User: Which surface of FAD assembly factor SdhE from Chromatiaceae does this nanobody cover?

Target: MDHATAHLSGSSAIDEEEKRRLRWSCRRGLLELEHLLGGFLDTGFERLSPAERQAFTALLAEDDQRLNDWFFGRSLPCDPQRRALIARILAEVSVLPPPADP

Starting nanobody: QVQLVESGGGLAKPGGSLRLSCVATGTLGNIIAWGWYRQAPGKDRELVAEINYAGTTKYADSVKGRFTISRDDAKNAVYLQMSDLKSEDTAVYYCNIELVSLARGRIVRDDYWGQGTRVTVSS

Predicted structure:
């Protein structure tokens, strides 16, 4: 029944360490994107499958210009699963902090 | 801008089948949902079927088990396979997409609609 890892809710030690590392990886030059990615880490990441969590980690390794273009809707990644992840992040984050000065 | 073009409508007999297609062109952003809606004469437009970014589908009760929504990301297309058609399925069917993006400190959602394709089911 179990595959690679089977956890009931609350494998908090591993989740906390990975979450701290991922939060550092959410840092961006554009504050709005940093808050979006961090917000998703707080509210949506734990609901992802293991494969989707891996995809999120890989997304955070992309350069800022490419991430900006994708999240602002200027271009699309080639990978359909990455497209779905970006759409999910944008769809599921319900609150952004107040905008920074223009 | 995004343009949606529906096709595949027409005349069918009760119990028959039709397959609707909708192709999106233009500058596509992040699509969170594709939908099919319909509007019969004198009635409000209603949701028929929806498929979201995760592949999750939603159907009106009146079409469950008879209609299937699917999408083809390579073609930027969504389909509605209609089977066991009934006279109450007669309507203009509209394709819809919902886009989402970041913009100036907020998340912006936009809807785009096609011009519709007519489906008539009669004896």
């Amino acid at each position: 029944m179990d595959h690679a890892t089977a956890h009931l809710s609350g494998s908090s030690a591993i989740d906390e360490e990975e979450k701290r590392r991922l939060r550092w990886s959410c840092r961006r030059g554009l504050l709005e994107l940093e808050h979006l990615l961090g917000g998703f880490l707080d509210t949506g990441f734990e609901r992802l499958s293991p494969a989707e969590r891996q995809a999120f980690t890989a997304l955070l390794a992309e350069d800022d210009q490419r991430l900006n273009d994708w999240f602002f809707g200027r271009s699309l990644p080639c990978d359909p699963q990455r497209r779905a992840l970006i759409a999910r992040i944008l769809a599921e984050v319900s609150v952004l902090p107040p905008p920074a000065d223009p | 801008q995004v343009q949606l073009v529906e096709s595949g409508g027409g005349l069918a007999k009760p119990g028959g089948s039709l397959r609707l297609s909708c192709v999106a062109t233009g500058t596509l952003g992040n699509i969170i949902a594709w939908g099919w809606y319909r509007q019969a004469p004198g009635k409000d437009r209603e949701l028929v079927a929806e498929i979201n970014y995760a592949g999750t589908t939603k159907y009106a009760d009146s079409v469950k088990g008879r209609f299937t929504i699917s999408r083809d990301d390579a073609k930027n297309a969504v389909y509605l396979q209609m089977s066991d058609l009934k006279s109450e399925d007669t309507a203009v069917y509209y394709c819809n997409i919902e886009l989402v993006s970041l913009a100036r400190g907020r998340i912006v959602r936009d809807d785009y609609w096609g011009q519709g394709t007519r489906v008539t089911v009669s004896s």

Expert: It covers a largely hydrophobic patch of helices and neighbouring loops. The structures and every gain or loss in binding are computed, with no measurement to confirm them. Numbering is sequential along each chain, not an antibody scheme. Each design is compared with the parent, the best one so far.

User: Binder Asn30 in CDR1 hydrogen-bonds to the target's Trp70 backbone and touches its Leu90. In CDR3, Arg106 grazes target Leu96, and Ile107 rests on target Val93 and Leu96. With N30L, R106S and I107W, does the hold change?

Expert: Yes, the predicted hold is far weaker, with no reliable pose. Lost hydrogen bonding or tryptophan's bulk could be responsible.

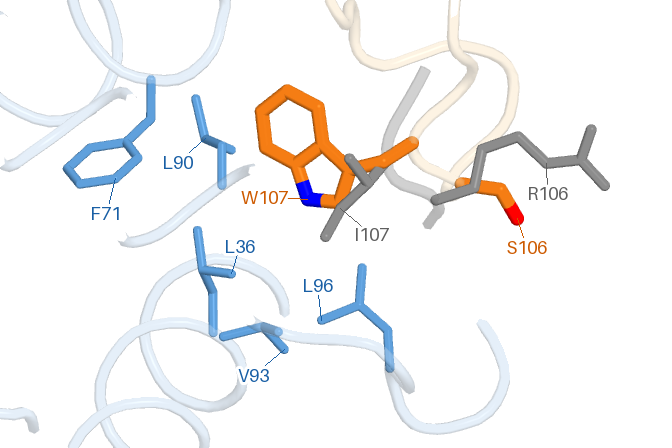
I107W and R106S, overlaid on the parent's pose near target Val93 and Leu96, with old side chains gray, new ones orange and the target blue. Throughout, dashed lines are the polar contacts of just the one model drawn; a bond that most other predictions lack is treated as absent in the text.

User: Binder Gly29 skims target Gly73 and Leu76. In CDR3, Leu102 nestles against target Leu33, Leu36, Phe71 and Phe72, bonding backbone to backbone with Phe71, while Gly105's backbone bonds to target Glu32. How do G29S, L102P and G105P alter recognition?

Expert: Predicted recognition worsens sharply, and no pose is dependable. Proline has no backbone NH to donate, which may disrupt those hydrogen bonds.

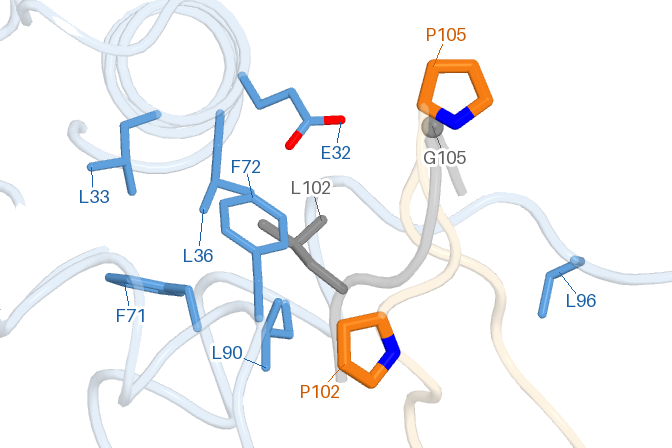
L102P and G105P near target Glu32 and Phe71.

User: Binder Tyr53 in CDR2 lies on target Ala87 and Arg88 and hydrogen-bonds to Glu92. Binder Ser101 touches target Phe72, beside Leu102's hydrophobic cluster. True or false: Y53T, S101Y and L102Y would favor binding.

Expert: False; they are predicted to disfavor it strongly. Without a credible pose, the contacts cannot say which replacement is responsible.

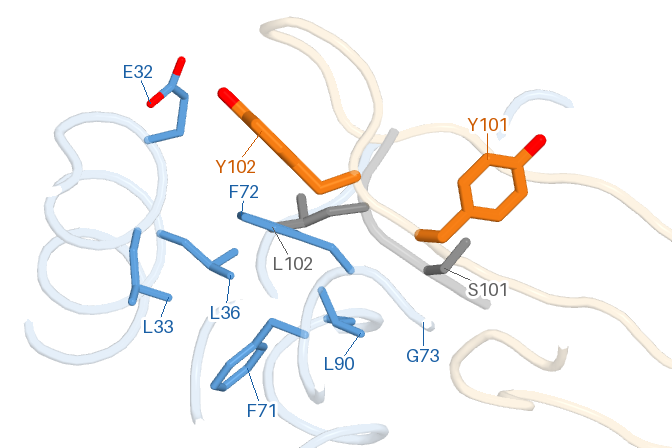
L102Y and S101Y near target Phe71 and Phe72.

User: Does Y53T alone, removing that ring from target Ala87 and Arg88, change the hold?

Expert: Yes, the modelled hold falls steeply and the pose is uncertain. Threonine is probably too short to cover the helix and reach target Glu92.

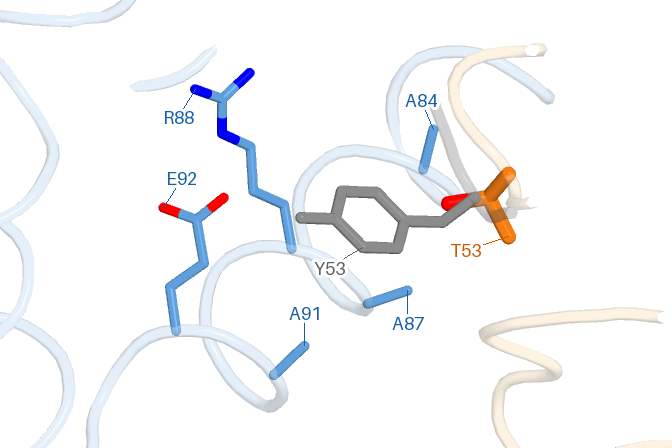
Y53T, overlaid on the parent's pose near target Ala87, Arg88 and Glu92.

User: Binder Ile31 only brushes target Ala87, while Leu102 sits among the target's leucines and phenylalanines. How do I31S and L102Q alter recognition?

Expert: It is predicted to be much worse, with no convincing pose. A polar amide in that oily cluster is a plausible cause, though not tested alone.

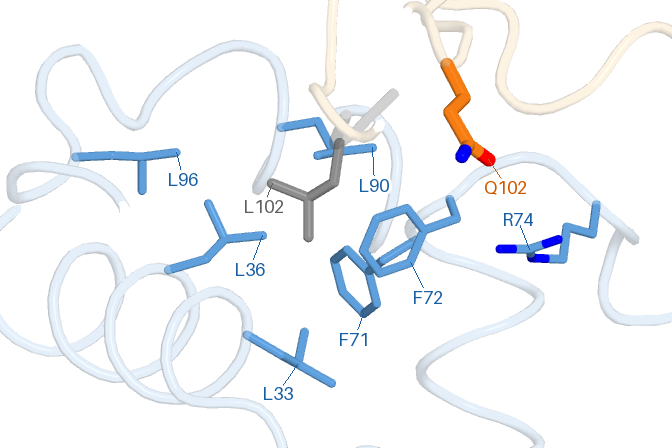
L102Q, overlaid on the parent's pose near target Leu33, Leu36 and Phe71.

User: True or false: N30F and L102Y, replacing the residues bonded to the target's Trp70 and Phe71 backbones, would favor binding.

Expert: False; predicted binding is weaker. Binder Phe30 spreads over target Trp70, Leu76, Pro77, Arg83, Ile86, Ala87 and Leu90. Binder Tyr102 bonds to target Glu32 but leaves Leu33 and Phe71. Both backbone-directed bonds vanish, which may outweigh the added packing.

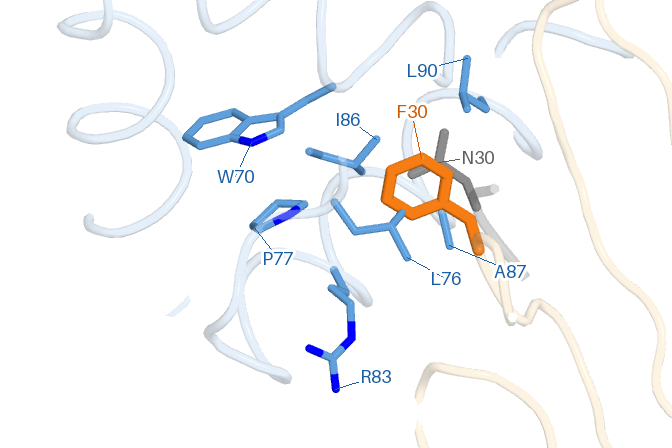
N30F near target Trp70, Leu76 and Ile86.

User: Binder Gly105 meets target Glu32 through its backbone alone. Does G105H change the hold?

Expert: Yes, it is predicted to hold on better. His105 keeps the backbone bond, adds another to target Glu32 and packs against Pro99. The side chain apparently uses room that glycine leaves empty. This becomes the parent.

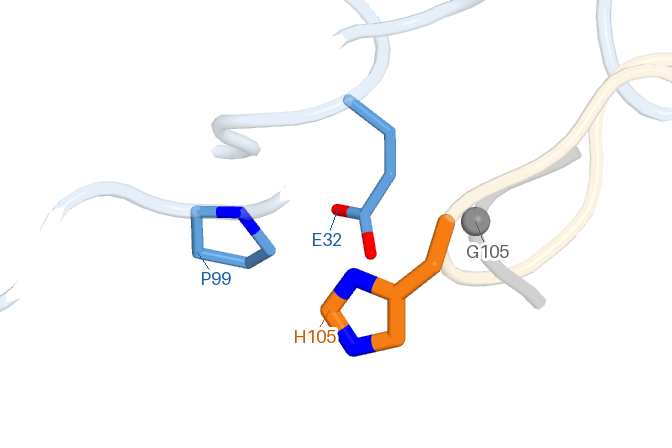
G105H near target Glu32 and Pro99.

User: Binder Leu102 now touches target Glu32 as well as its hydrophobic cluster. How does L102V alter recognition?

Expert: Computed recognition drops greatly, and no pose is trustworthy. Valine is hydrophobic too, but its shorter, beta-branched shape probably fits poorly.

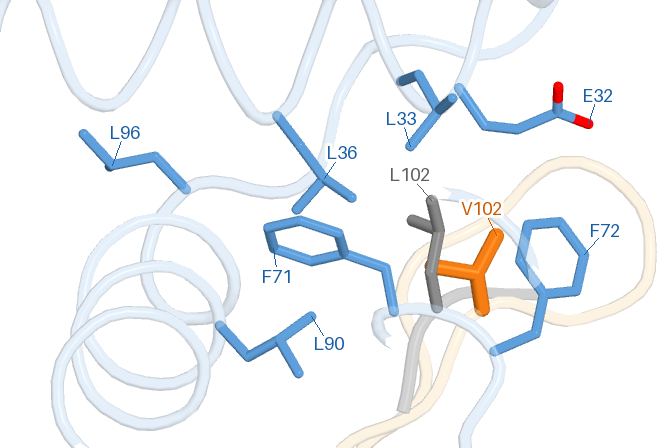
L102V near target Leu33, Leu36, Phe71 and Phe72.

User: Binder Ile107 rests on target Val93 and Leu96, and Arg109 bonds to the target's Ala91 backbone. True or false: I107D and R109V would favor binding.

Expert: False; the prediction is far worse, without a settled pose. Aspartate brings charge to a nonpolar spot and valine's side chain cannot hydrogen-bond, so either could contribute.

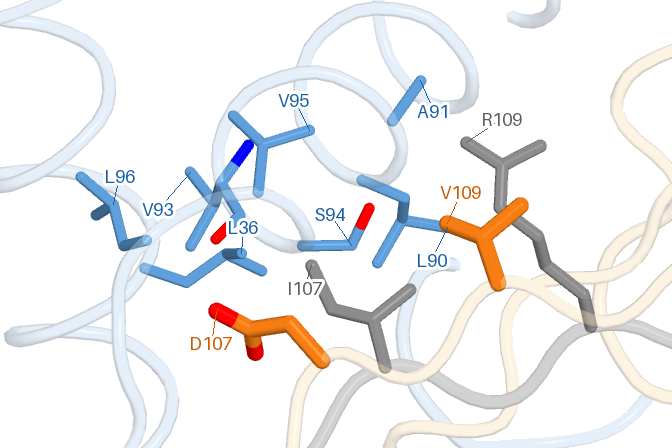
I107D and R109V near target Ala91, Val93 and Leu96.

User: Binder Ile32 touches target Ala87, while Tyr53 covers target Ala87, Arg88 and Ala91 and bonds to Glu92. Do I32P and Y53R change the hold?

Expert: Yes, the expected hold is much weaker, with no reliable pose. Proline may distort CDR1, and arginine may be repelled by target Arg88.

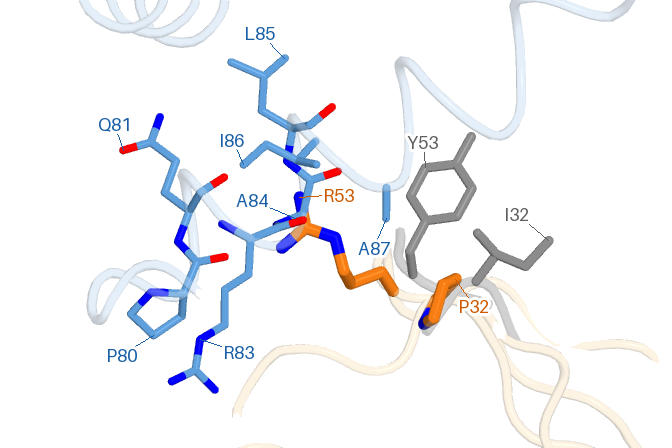
Y53R and I32P, overlaid on the parent's pose near target Ala84 and Ala87.

User: Binder Leu28 and Gly29 skim target Leu76, with Gly29 also near Gly73. Binder Ile107 lies on target Val93 and Leu96. How do L28N, G29S and I107S alter recognition?

Expert: Predicted recognition worsens greatly. Binder Asn28 meets target Arg74 and Ser75, but Ser29 and Ser107 make only glancing contact, and His105 leaves target Pro99. Lost hydrophobic support under CDR3 may be the cause.

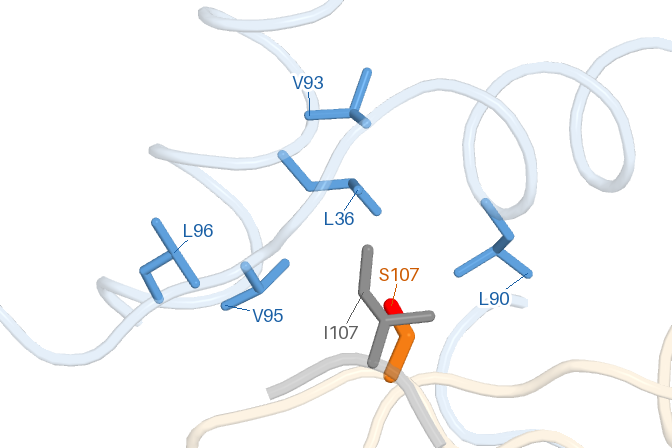
I107S near target Leu90, Val93 and Val95.

User: True or false: N30F alone, replacing the amide at target Trp70 and Leu90, would favor binding.

Expert: False; it is predicted to disfavor it. The ring packs broadly but loses the Trp70 bond and Leu90. Binder Ser101 also leaves target Phe72, and Leu102 leaves target Glu32 and Leu36, suggesting that bulk here displaces CDR3.

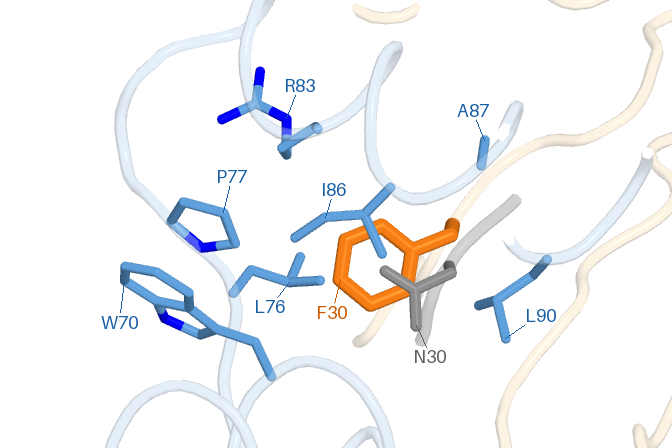
N30F near target Trp70, Pro77 and Arg83.

User: Binder Arg104 grazes target Glu32 and Phe72. Does R104K change the hold?

Expert: Not really; the prediction is about the same. Lysine keeps the charge and just brushes target Glu32, so little seems at stake.

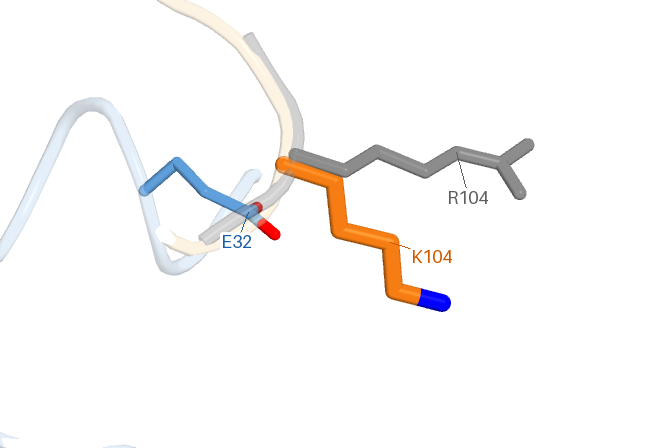
R104K near target Glu32.

User: How does R104S, removing that lightly touching charge, alter recognition?

Expert: Predicted recognition is essentially unchanged. Serine still skims target Glu32 and Phe72, so charge here seems dispensable. The parent keeps arginine.

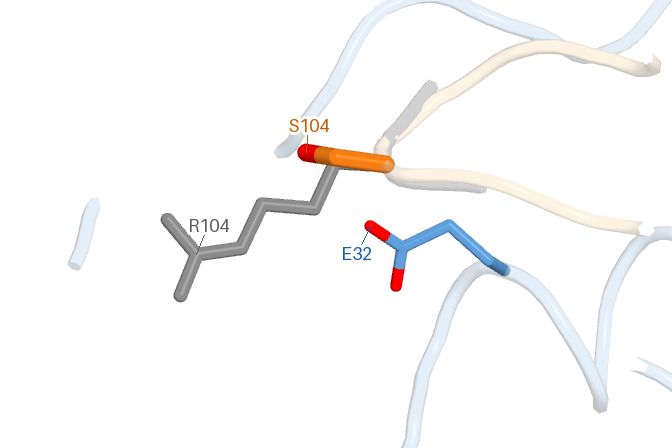
R104S near target Glu32.

User: Binder Gly29 skims target Gly73, Asn30 bonds to target Trp70, and Ile107 covers target Val93 and Leu96. True or false: G29Y, N30Y and I107V would favor binding.

Expert: False; predicted binding is far weaker. Binder Tyr29 packs on target Gly73, and Tyr30 packs widely while keeping the Trp70 bond. However, binder Val107 shifts to target Leu90, Tyr53 leaves target Ala87, and Ser101 leaves target Phe72. Keeping that bond apparently cannot offset these shifts.

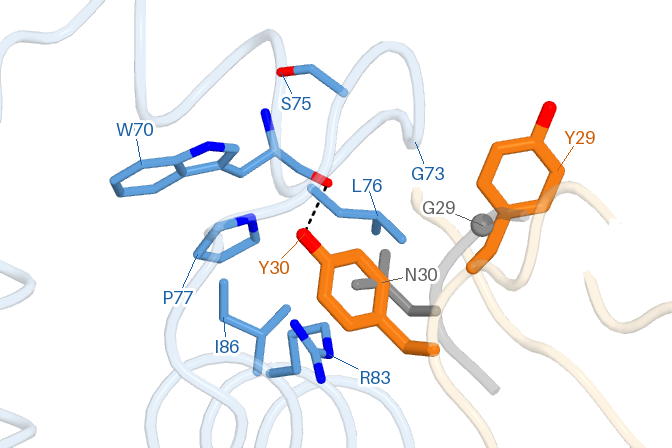
N30Y and G29Y near target Trp70, Gly73 and Leu76.

User: Does L102W, in leucine's seat against target Leu33, Leu36, Phe71 and Phe72, change the hold?

Expert: Yes, the modelled hold drops sharply, with no dependable pose. As valine also fares badly, the site probably selects for shape as well as hydrophobicity.

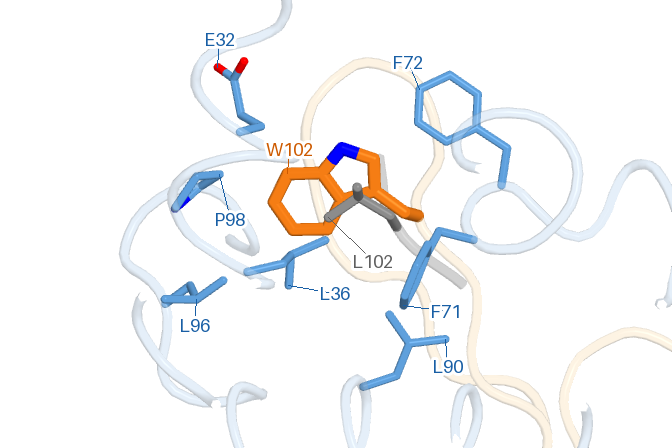
L102W near target Leu36, Phe71 and Phe72.

User: Binder Ile31 brushes target Ala87, and His105 bonds to target Glu32 and touches Pro99. How do I31T and H105W alter recognition?

Expert: Predicted recognition improves, and this becomes the parent. Binder Thr31 remains marginal. Trp105 loses the backbone bond but still hydrogen-bonds to target Glu32, and packs against target Leu31, His35 and prolines 97 to 99. A broad ring plausibly suits that surface, though neither replacement is tested alone.

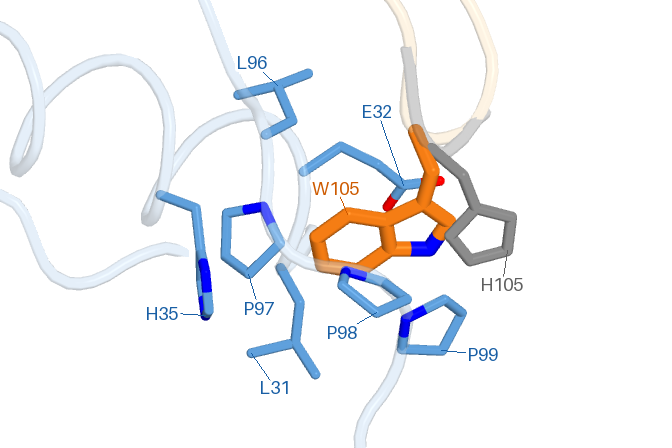
H105W near target Leu31, Glu32, His35 and Pro99.

User: Binder Gly29 skims target Gly73 and Leu76, binder Ile32 now has no steady contact, and Ser101 grazes target Phe71, Phe72, Gly73 and Leu90. True or false: G29Y, I32E and S101R would favor binding.

Expert: True, as predicted, and all are carried forward. Binder Tyr29 packs on target Gly73, binder Glu32 on target Ala91, and Arg101 on target Phe72. Tyr53 gains packing on target Glu92, while Ile107 leaves target Val93. Firmer contact around the rim may explain the gain, but the credit cannot be divided.

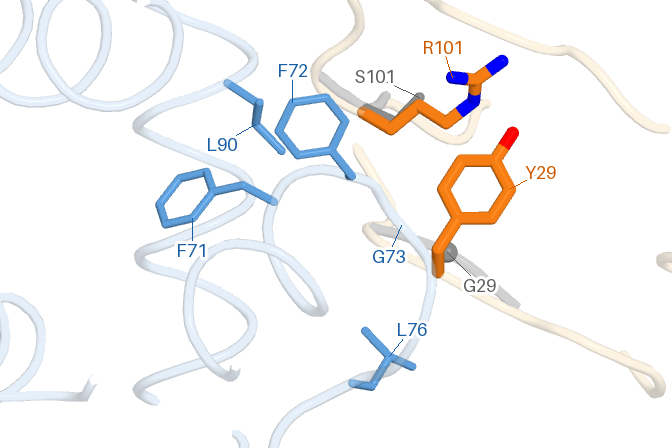
S101R and G29Y near target Phe72 and Gly73.

User: Which design is best overall, and what does this target want?

Expert: The best carries G29Y, I31T, I32E, S101R and G105W. Its modelled interface is confident, and it is predicted to bind far better than the start.

Final nanobody: QVQLVESGGGLAKPGGSLRLSCVATGTLYNTEAWGWYRQAPGKDRELVAEINYAGTTKYADSVKGRFTISRDDAKNAVYLQMSDLKSEDTAVYYCNIELVRLARWRIVRDDYWGQGTRVTVSS

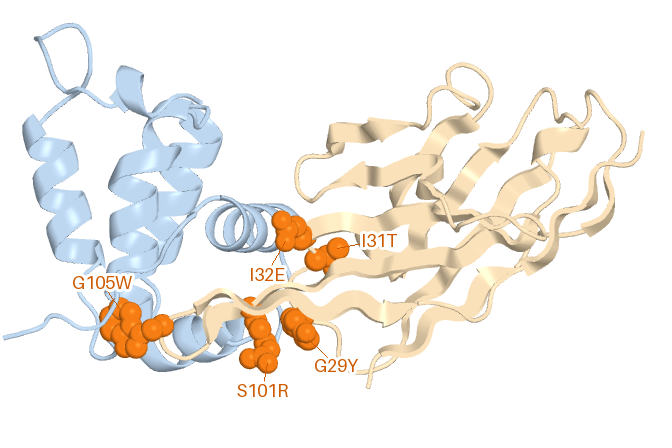
The whole final complex, target pale blue and binder pale orange, with side chains that differ from the start as orange spheres.

The predictions favor leucine at binder position 102, against target Leu33, Leu36, Phe71 and Phe72; tyrosine at 53, along the helix bearing target Arg88 and Glu92; and compact asparagine at 30, bonded to the target's Trp70 backbone. At 105 they favor a ring that can hydrogen-bond to target Glu32 and lie against the prolines. Binder Tyr29, Glu32 and Arg101 help as a group, and 104 tolerates lysine or serine.

They argue against resizing Leu102, shortening Tyr53 or putting a bulky ring at 30. With less certainty, since these come only in combinations, they also disfavor prolines in the contact loops and replacing Ile107.